Pairing a nanobody with a strand of a MaoC-like domain

An exposed β-strand poses an awkward chemical problem. Its backbone amides and carbonyls can hydrogen-bond to almost any extended peptide, and to water, so a binder must hold its own strand in register while fitting the surrounding side chains. On this target, a MaoC-like domain-containing protein from Lactobacillales, those side chains are a mixture of aromatic, aliphatic, polar and charged groups.

Target sequence: MKIYKQINERDLVNYLKISYDTNPLHSLEQPIIPGNLLLYLLEKMYQKTYQEQLTYLKVTFFSPAVLQEILCFDFNQKTFQINDTNQKMILKGVWNK

Starting nanobody: QVKLQESGGGLVQPGESLTLSCAVSVRDFSANILGWYRQAPGKQREMVASIDGSGNKNYLDSVKGRFTVSRDNTKNTVKLQMNSLKPEDTAIYYCNARDVRGREVTGYWGQGTQVTVSS

Predicted complex (target, then binder):
């Protein structure tokens, strides 16, 4: 499954309200997208696609992503990864239901 | 390996209270970020509350002031005190633990406990 998504200011603001994330990198003029926001979106996409819950995930973060980047969410029932449009690895991991 | 066991769910009337508890079997409980998620029928699972190793707490806006998360690092438990329950709080509640080690994050969810608030 591949989903291309641009993370906009609304997504970031809604996440920060829920998480109370105070990391200053998320408040810069070109904010770094919180890694937990990316995981939250992956979980939502998984649940929508497969209609089932995760019991476990393990993720490795490689590179930061900044707001307004178009990201490729590539996943199946066993593995996931996020790349930018230049194939730069943002994160990858495994999950279990 | 890691085990999360929720308890304390049940059927209550609006305005009543429940306390959920989760026993967490992990190697380094005090370093884990702990939390509670919920999923109502037909909706996606959402974070309700979290508590980090330093005791910082976060809440979903709709439960703020009504729900309190706490942890006991000697008993390896996380609790969710739910006061002033409403029908919209009806959901399966899942315990969550997140272990952060450098660039790696490992997350675990339990099997869930049902909370039903009659309408």
């Amino acid at each position: 499954m591949k989903i291309y998504k641009q993370i906009n200011e609304r997504d970031l603001v809604n996440y920060l309200k829920i998480s109370y994330d105070t990391n200053p990198l998320h408040s810069l003029e070109q904010p770094i997208i919180p890694g937990n926001l990316l995981l939250y979106l992956l979980e939502k996409m998984y649940q929508k696609t497969y209609q089932e819950q995760l019991t476990y995930l393990k993720v490795t973060f490689f590179s930061p992503a900044v707001l307004q980047e178009i990201l490729c969410f590539d996943f199946n029932q066993k593995t996931f990864q996020i790349n930018d449009t230049n194939q730069k690895m943002i994160l990858k991991g495994v999950w279990n239901k | 390996q890691v085990k999360l066991q929720e308890s304390g769910g049940g059927l209550v009337q609006p305005g009543e209270s429940l306390t959920l508890s989760c026993a967490v079997s992990v190697r380094d409980f005090s370093a884990n970020i702990l939390g509670w998620y919920r999923q109502a029928p037909g909706k996606q699972r959402e974070m309700v509350a979290s508590i980090d190793g330093s005791g910082n707490k976060n809440y979903l806006d709709s439960v703020k002031g009504r729900f309190t998360v706490s942890r006991d690092n000697t008993k390896n438990t996380v609790k969710l005190q739910m006061n002033s329950l409403k029908p919209e709080d009806t959901a399966i509640y899942y315990c969550n633990a997140r272990d952060v080690r450098g660039r790696e994050v490992t997350g675990y969810w339990g099997q869930g406990t049902q909370v039903t608030v009659s309408s």

Every structure and binding outcome here comes from computation rather than experiment. Numbering is sequential along each chain and follows no antibody scheme.

In the starting model, the binder's CDR3 and the residue after it run alongside the target strand. Binder Arg103, Val105, Gly107 and Trp109 make backbone hydrogen bonds with target Phe61, Val59, Leu57 and Thr55, respectively. From the binder's framework, Arg45 adds a salt bridge to target Glu43. Each round edits the best design so far, which I call the parent sequence.

Round 1 tries E104W, and the variant, modelled with the target, is seemingly a far weaker binder. The original glutamate rests against target Thr60, whereas the tryptophan version finds no reliable placement. Target Lys58 and Lys92 are nearby, so losing the negative charge may matter, as may the added bulk.

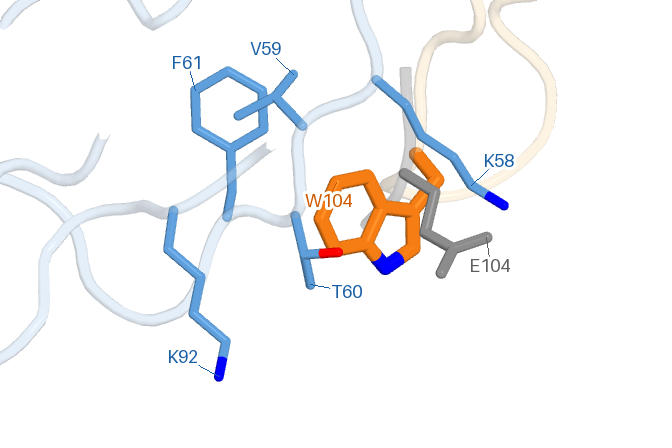
E104W laid onto the parent pose, with the old side chain gray, the new one orange, and target Lys58, Thr60 and Lys92 among the residues in blue. These views use one predicted model apiece and draw its polar contacts as dashes; only those that persist from model to model count as bonds in the text.

In round 2, the binder with R103M is a predicted hit comparable to the parent sequence, which stays. Methionine keeps the backbone bond to target Phe61 and also leans on that residue, while binder Trp109 loses contact with target Tyr56. The arginine's charge appears dispensable.

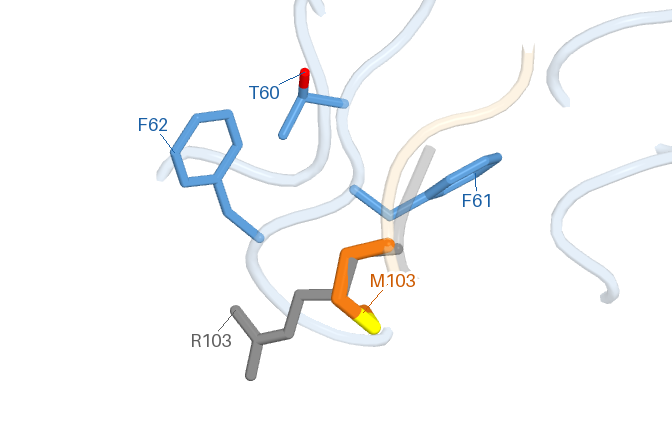
R103M beside target Thr60, Phe61 and Phe62.

Round 3 brings R98E, which is predicted to outperform the parent sequence and is carried forward. This CDR3 arginine only grazes target Asn36, and the glutamate has no lasting partner, although binder Gln44 gains contact with target Tyr40. The local contacts do not explain the gain; the charge reversal may influence how the loop sits.

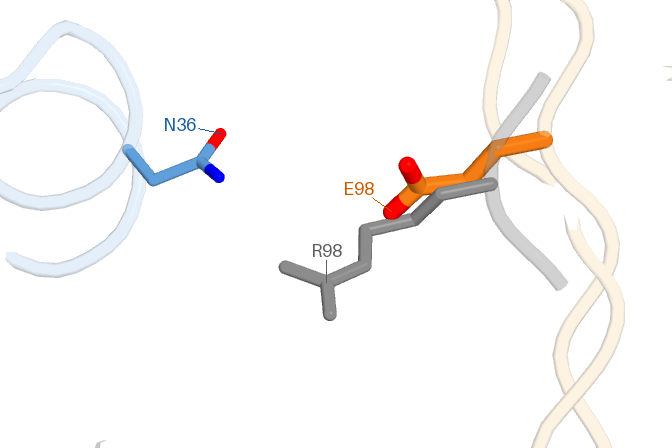
R98E near target Asn36.

Round 4's variant, R103I+E104T+T106S, is modelled as a much weaker binder. The original residues touch target Phe61, Thr60, Tyr56 and Lys58, and with all three shortened no convincing complex forms. The blame cannot be divided among them.

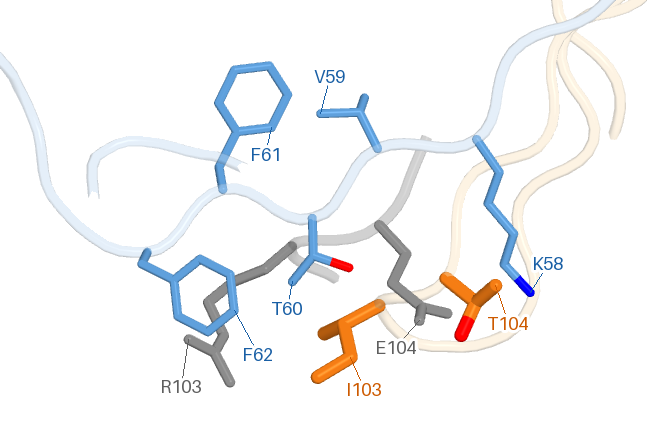
R103I and E104T overlaid on the parent pose, along target Lys58 to Phe62.

In round 5, E104D+T106D+G107S gives a far weaker predicted hit than the parent sequence. The replaced residues had covered target Tyr56, Leu57, Lys58 and Thr60, and the variant has no dependable pose. Aspartate is generally a poor strand former, which could contribute, but no replacement is isolated.

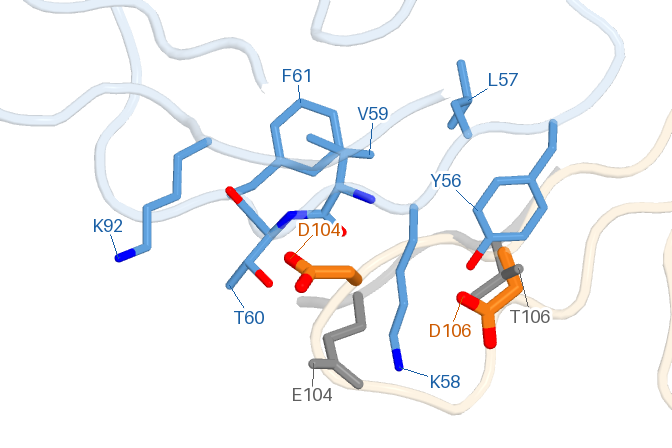
E104D and T106D on the parent pose, with target Tyr56 to Phe61 and Lys92.

Round 6 combines R103S+E104Q+V105A, a set computed to underperform the parent sequence badly. The old residues pair with or lie against target Val59, Thr60 and Phe61, and the new ones cannot be placed with confidence. All retain their backbone bonding groups, which suggests that pairing needs side-chain support.

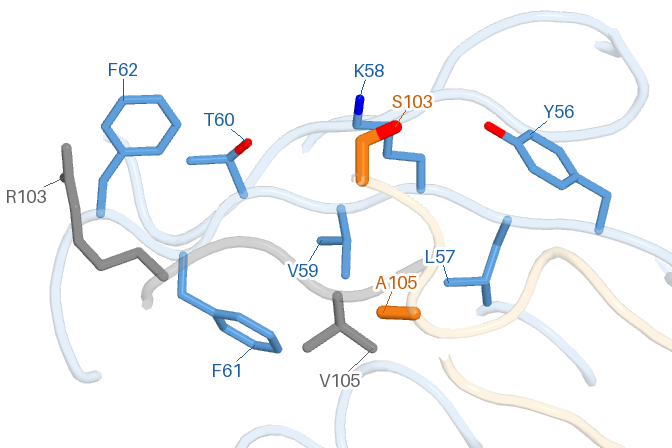
V105A and R103S superimposed on the parent pose, beside target Tyr56 to Phe62.

Round 7's Y108S variant, modelled in the complex, appears to bind far more weakly. Binder Tyr108, at the end of CDR3, lies against target Tyr56, and with serine there the nanobody has no settled position. A small hydroxyl side chain presumably cannot replace that aromatic surface.

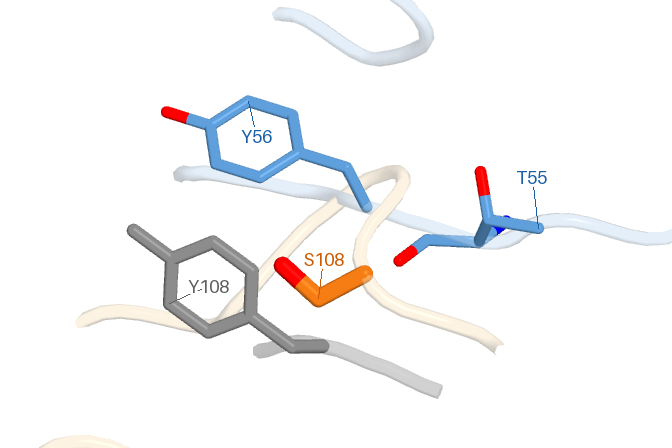
Y108S on the parent pose, next to target Thr55 and Tyr56.

In round 8, the binder with R103H is a weaker predicted hit than the parent sequence. Arginine by now both hydrogen-bonds to the backbone of target Phe61 and packs against it, while histidine keeps only the bond. A long, flexible chain such as arginine or methionine may fit here better than a short ring.

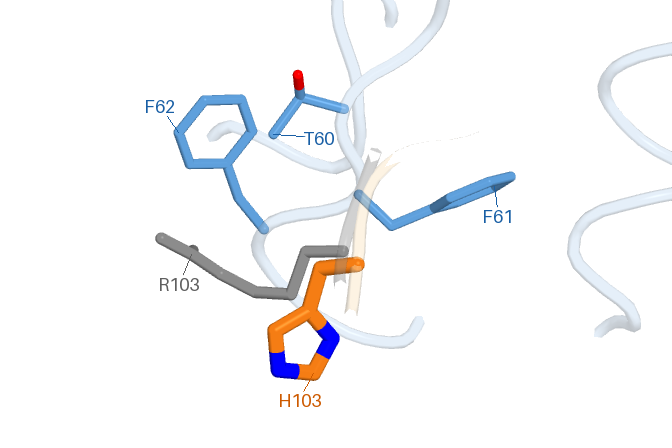
R103H with target Thr60, Phe61 and Phe62.

Round 9 introduces G107N, which outperforms the parent sequence in the prediction and is kept. Both residues make the same backbone bond to target Leu57, so the contacts offer no explanation. Replacing a flexible glycine might steady the strand, provided the new side chain suits its surroundings.

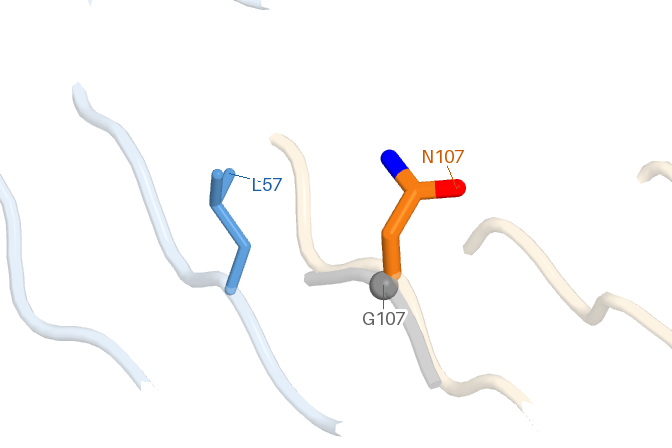
G107N beside target Leu57.

Round 10's N107D variant is modelled as a much weaker binder. Asparagine pairs with target Leu57, but aspartate yields no trustworthy complex. The two are nearly the same size, so negative charge at this position is the likely problem.

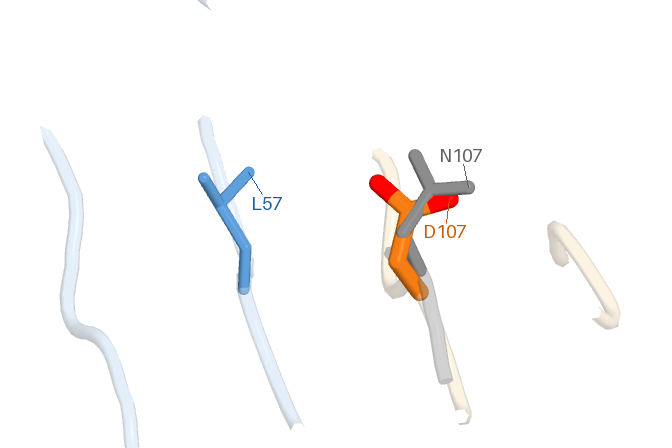
N107D laid onto the parent pose at target Leu57.

In round 11, Y59L+E104V+N107S makes a far weaker predicted hit. Binder Tyr59, in CDR2, has no stable target contact, while the other two positions meet target Thr60 and Leu57. No clear pose survives, and although position 104 is a suspect after round 1, the set cannot establish that.

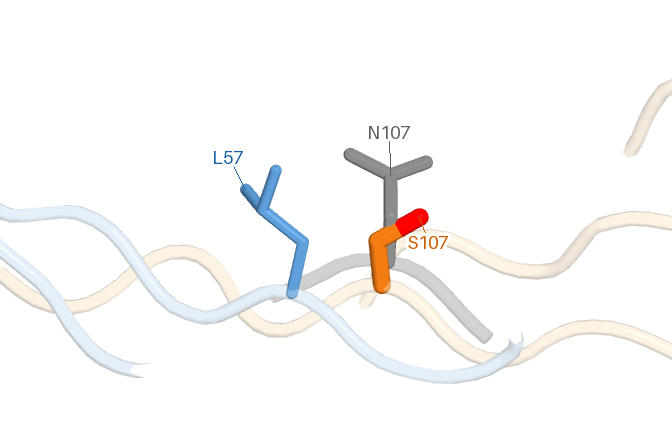
N107S overlaid on the parent pose near target Leu57.

Round 12 tests E104Q, which is expected to fall far below the parent sequence. Glutamine is about the size of the glutamate that rests on target Thr60, yet the variant docks in no reliable way. That points to the charge, perhaps through attraction to the nearby target lysines. This replacement alone could also account for round 6.

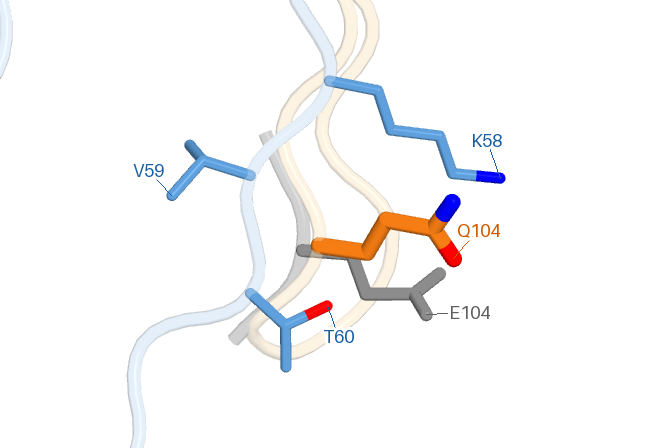
E104Q on the parent pose, with target Lys58, Val59 and Thr60.

Round 13's variant, N58H+V105T+N107G, is seemingly a far weaker binder when modelled. In the parent sequence, CDR2 Asn58 brushes target Tyr20, binder Val105 pairs with target Val59 and touches Phe61, and binder Asn107 pairs with target Leu57. The variant has no credible pose. Earlier designs dock with glycine at 107, so the other two replacements probably contribute.

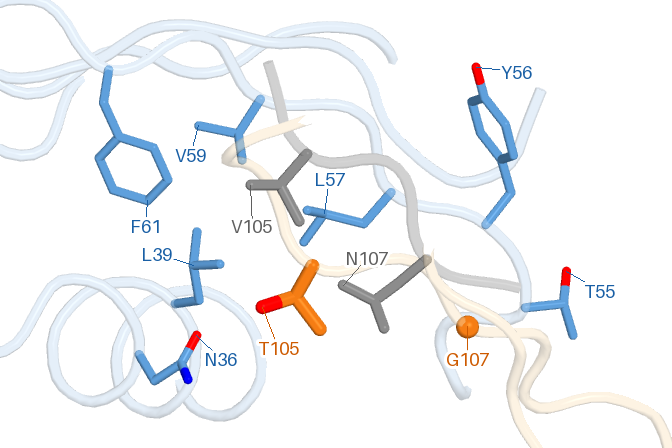
V105T and N107G on the parent pose, with target residues including Leu57, Val59 and Phe61.

In round 14, the binder with I33T is a comparable predicted hit, and the parent sequence is retained. Neither residue at this CDR1 position holds a contact with the target, which fits the lack of effect.

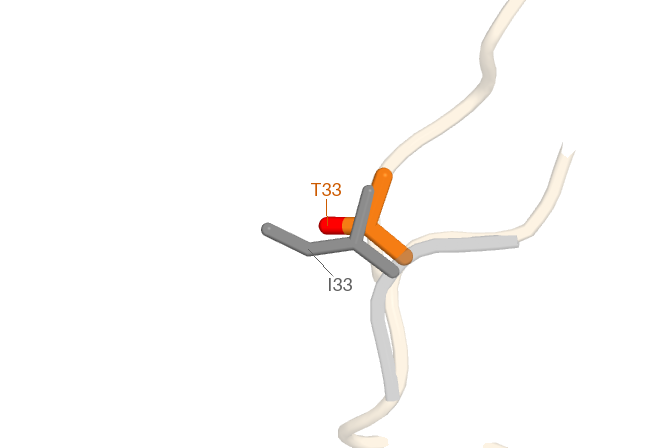
I33T, with no target residue close enough to draw.

Round 15 applies N58E+E104R+N107I, a set predicted to trail the parent sequence by a wide margin. The light touch on target Tyr20 and the contacts with Thr60 and Leu57 give way to an uncertain placement. Reversing the charge at binder position 104 is a plausible cause, though it is not tested separately.

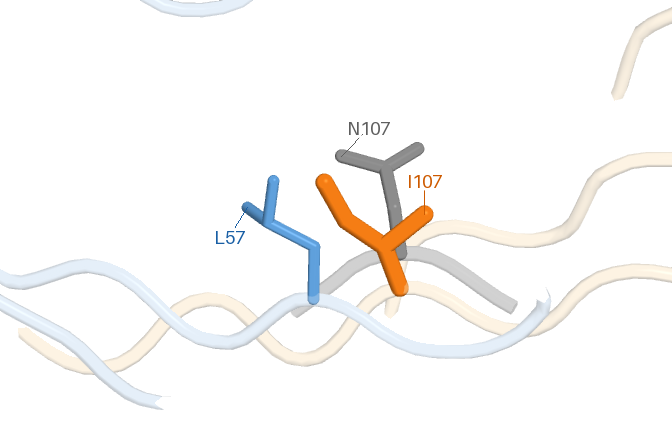
N107I superimposed on the parent pose beside target Leu57.

Round 16's D28G variant, modelled with the target, seems no different as a binder and is not kept. This CDR1 position makes no persistent target contact before or after.

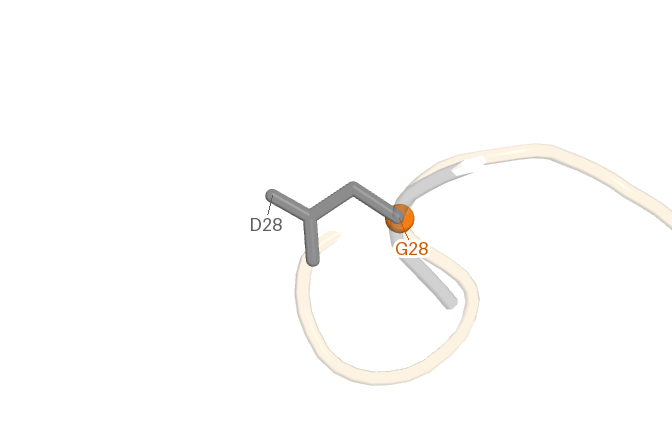
D28G, with no target residue within drawing range.

In round 17, the binder with A31R+I33T+N107K is a stronger predicted hit and becomes the parent sequence. Both CDR1 positions remain without steady contacts. Binder Lys107 keeps the backbone bond to target Leu57, now packs against it too, and hydrogen-bonds to target Asn36, while binder Thr106 loses contact with target Lys58. Lysine's long nonpolar stem and polar tip suit those two new jobs, making it the likeliest contributor, but it is never tried alone.

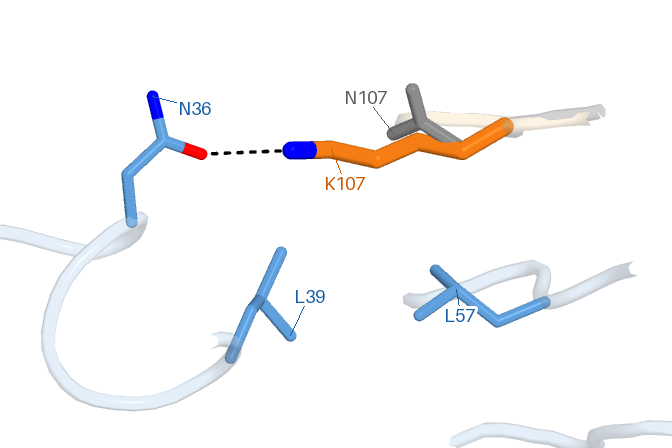
N107K among target Asn36, Leu39 and Leu57.

The best design overall carries A31R+I33T+R98E+G107K relative to the start. It is predicted to bind far better than the starting nanobody, with a confidently modelled interface.

Final sequence: QVKLQESGGGLVQPGESLTLSCAVSVRDFSRNTLGWYRQAPGKQREMVASIDGSGNKNYLDSVKGRFTVSRDNTKNTVKLQMNSLKPEDTAIYYCNAEDVRGREVTKYWGQGTQVTVSS

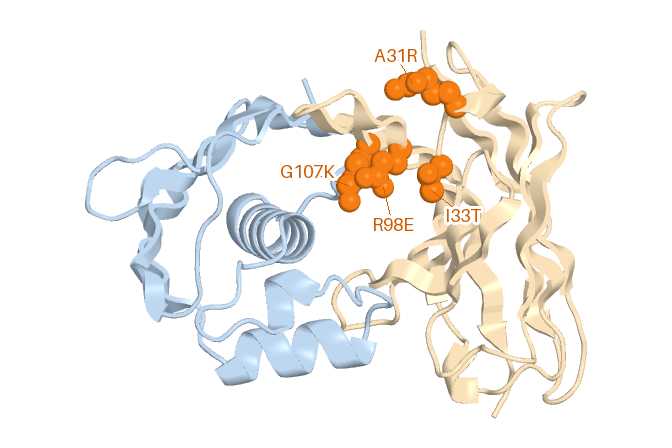
The final complex, with the target pale blue, the binder pale orange and the side chains that differ from the start as orange spheres.

The predictions favor a binder strand that pairs through positions 103, 105, 107 and 109 with target Phe61, Val59, Leu57 and Thr55. The clearest side-chain preferences are for binder Glu104, which ends up against target Lys58, and binder Tyr108, against target Tyr56. Position 103 accepts a long, flexible arginine or methionine. At 107, asparagine improves on glycine, and the best design has a lysine reaching target Asn36. Binder Val105, Thr106 and Trp109 supply packing and are sensible to keep, though none is tested alone. The same goes for the framework contacts, including binder Arg45 with target Glu43, and binder Gln39 and Tyr94 with target Gln53.

The predictions disfavor removing the charge at binder position 104, putting aspartate at 107 or histidine at 103, and trading the ring at 108 for serine. Single replacements at CDR1 positions 28 and 33 make little predicted difference, whereas along the paired strand even swapping an acid and its amide can undo the modelled complex.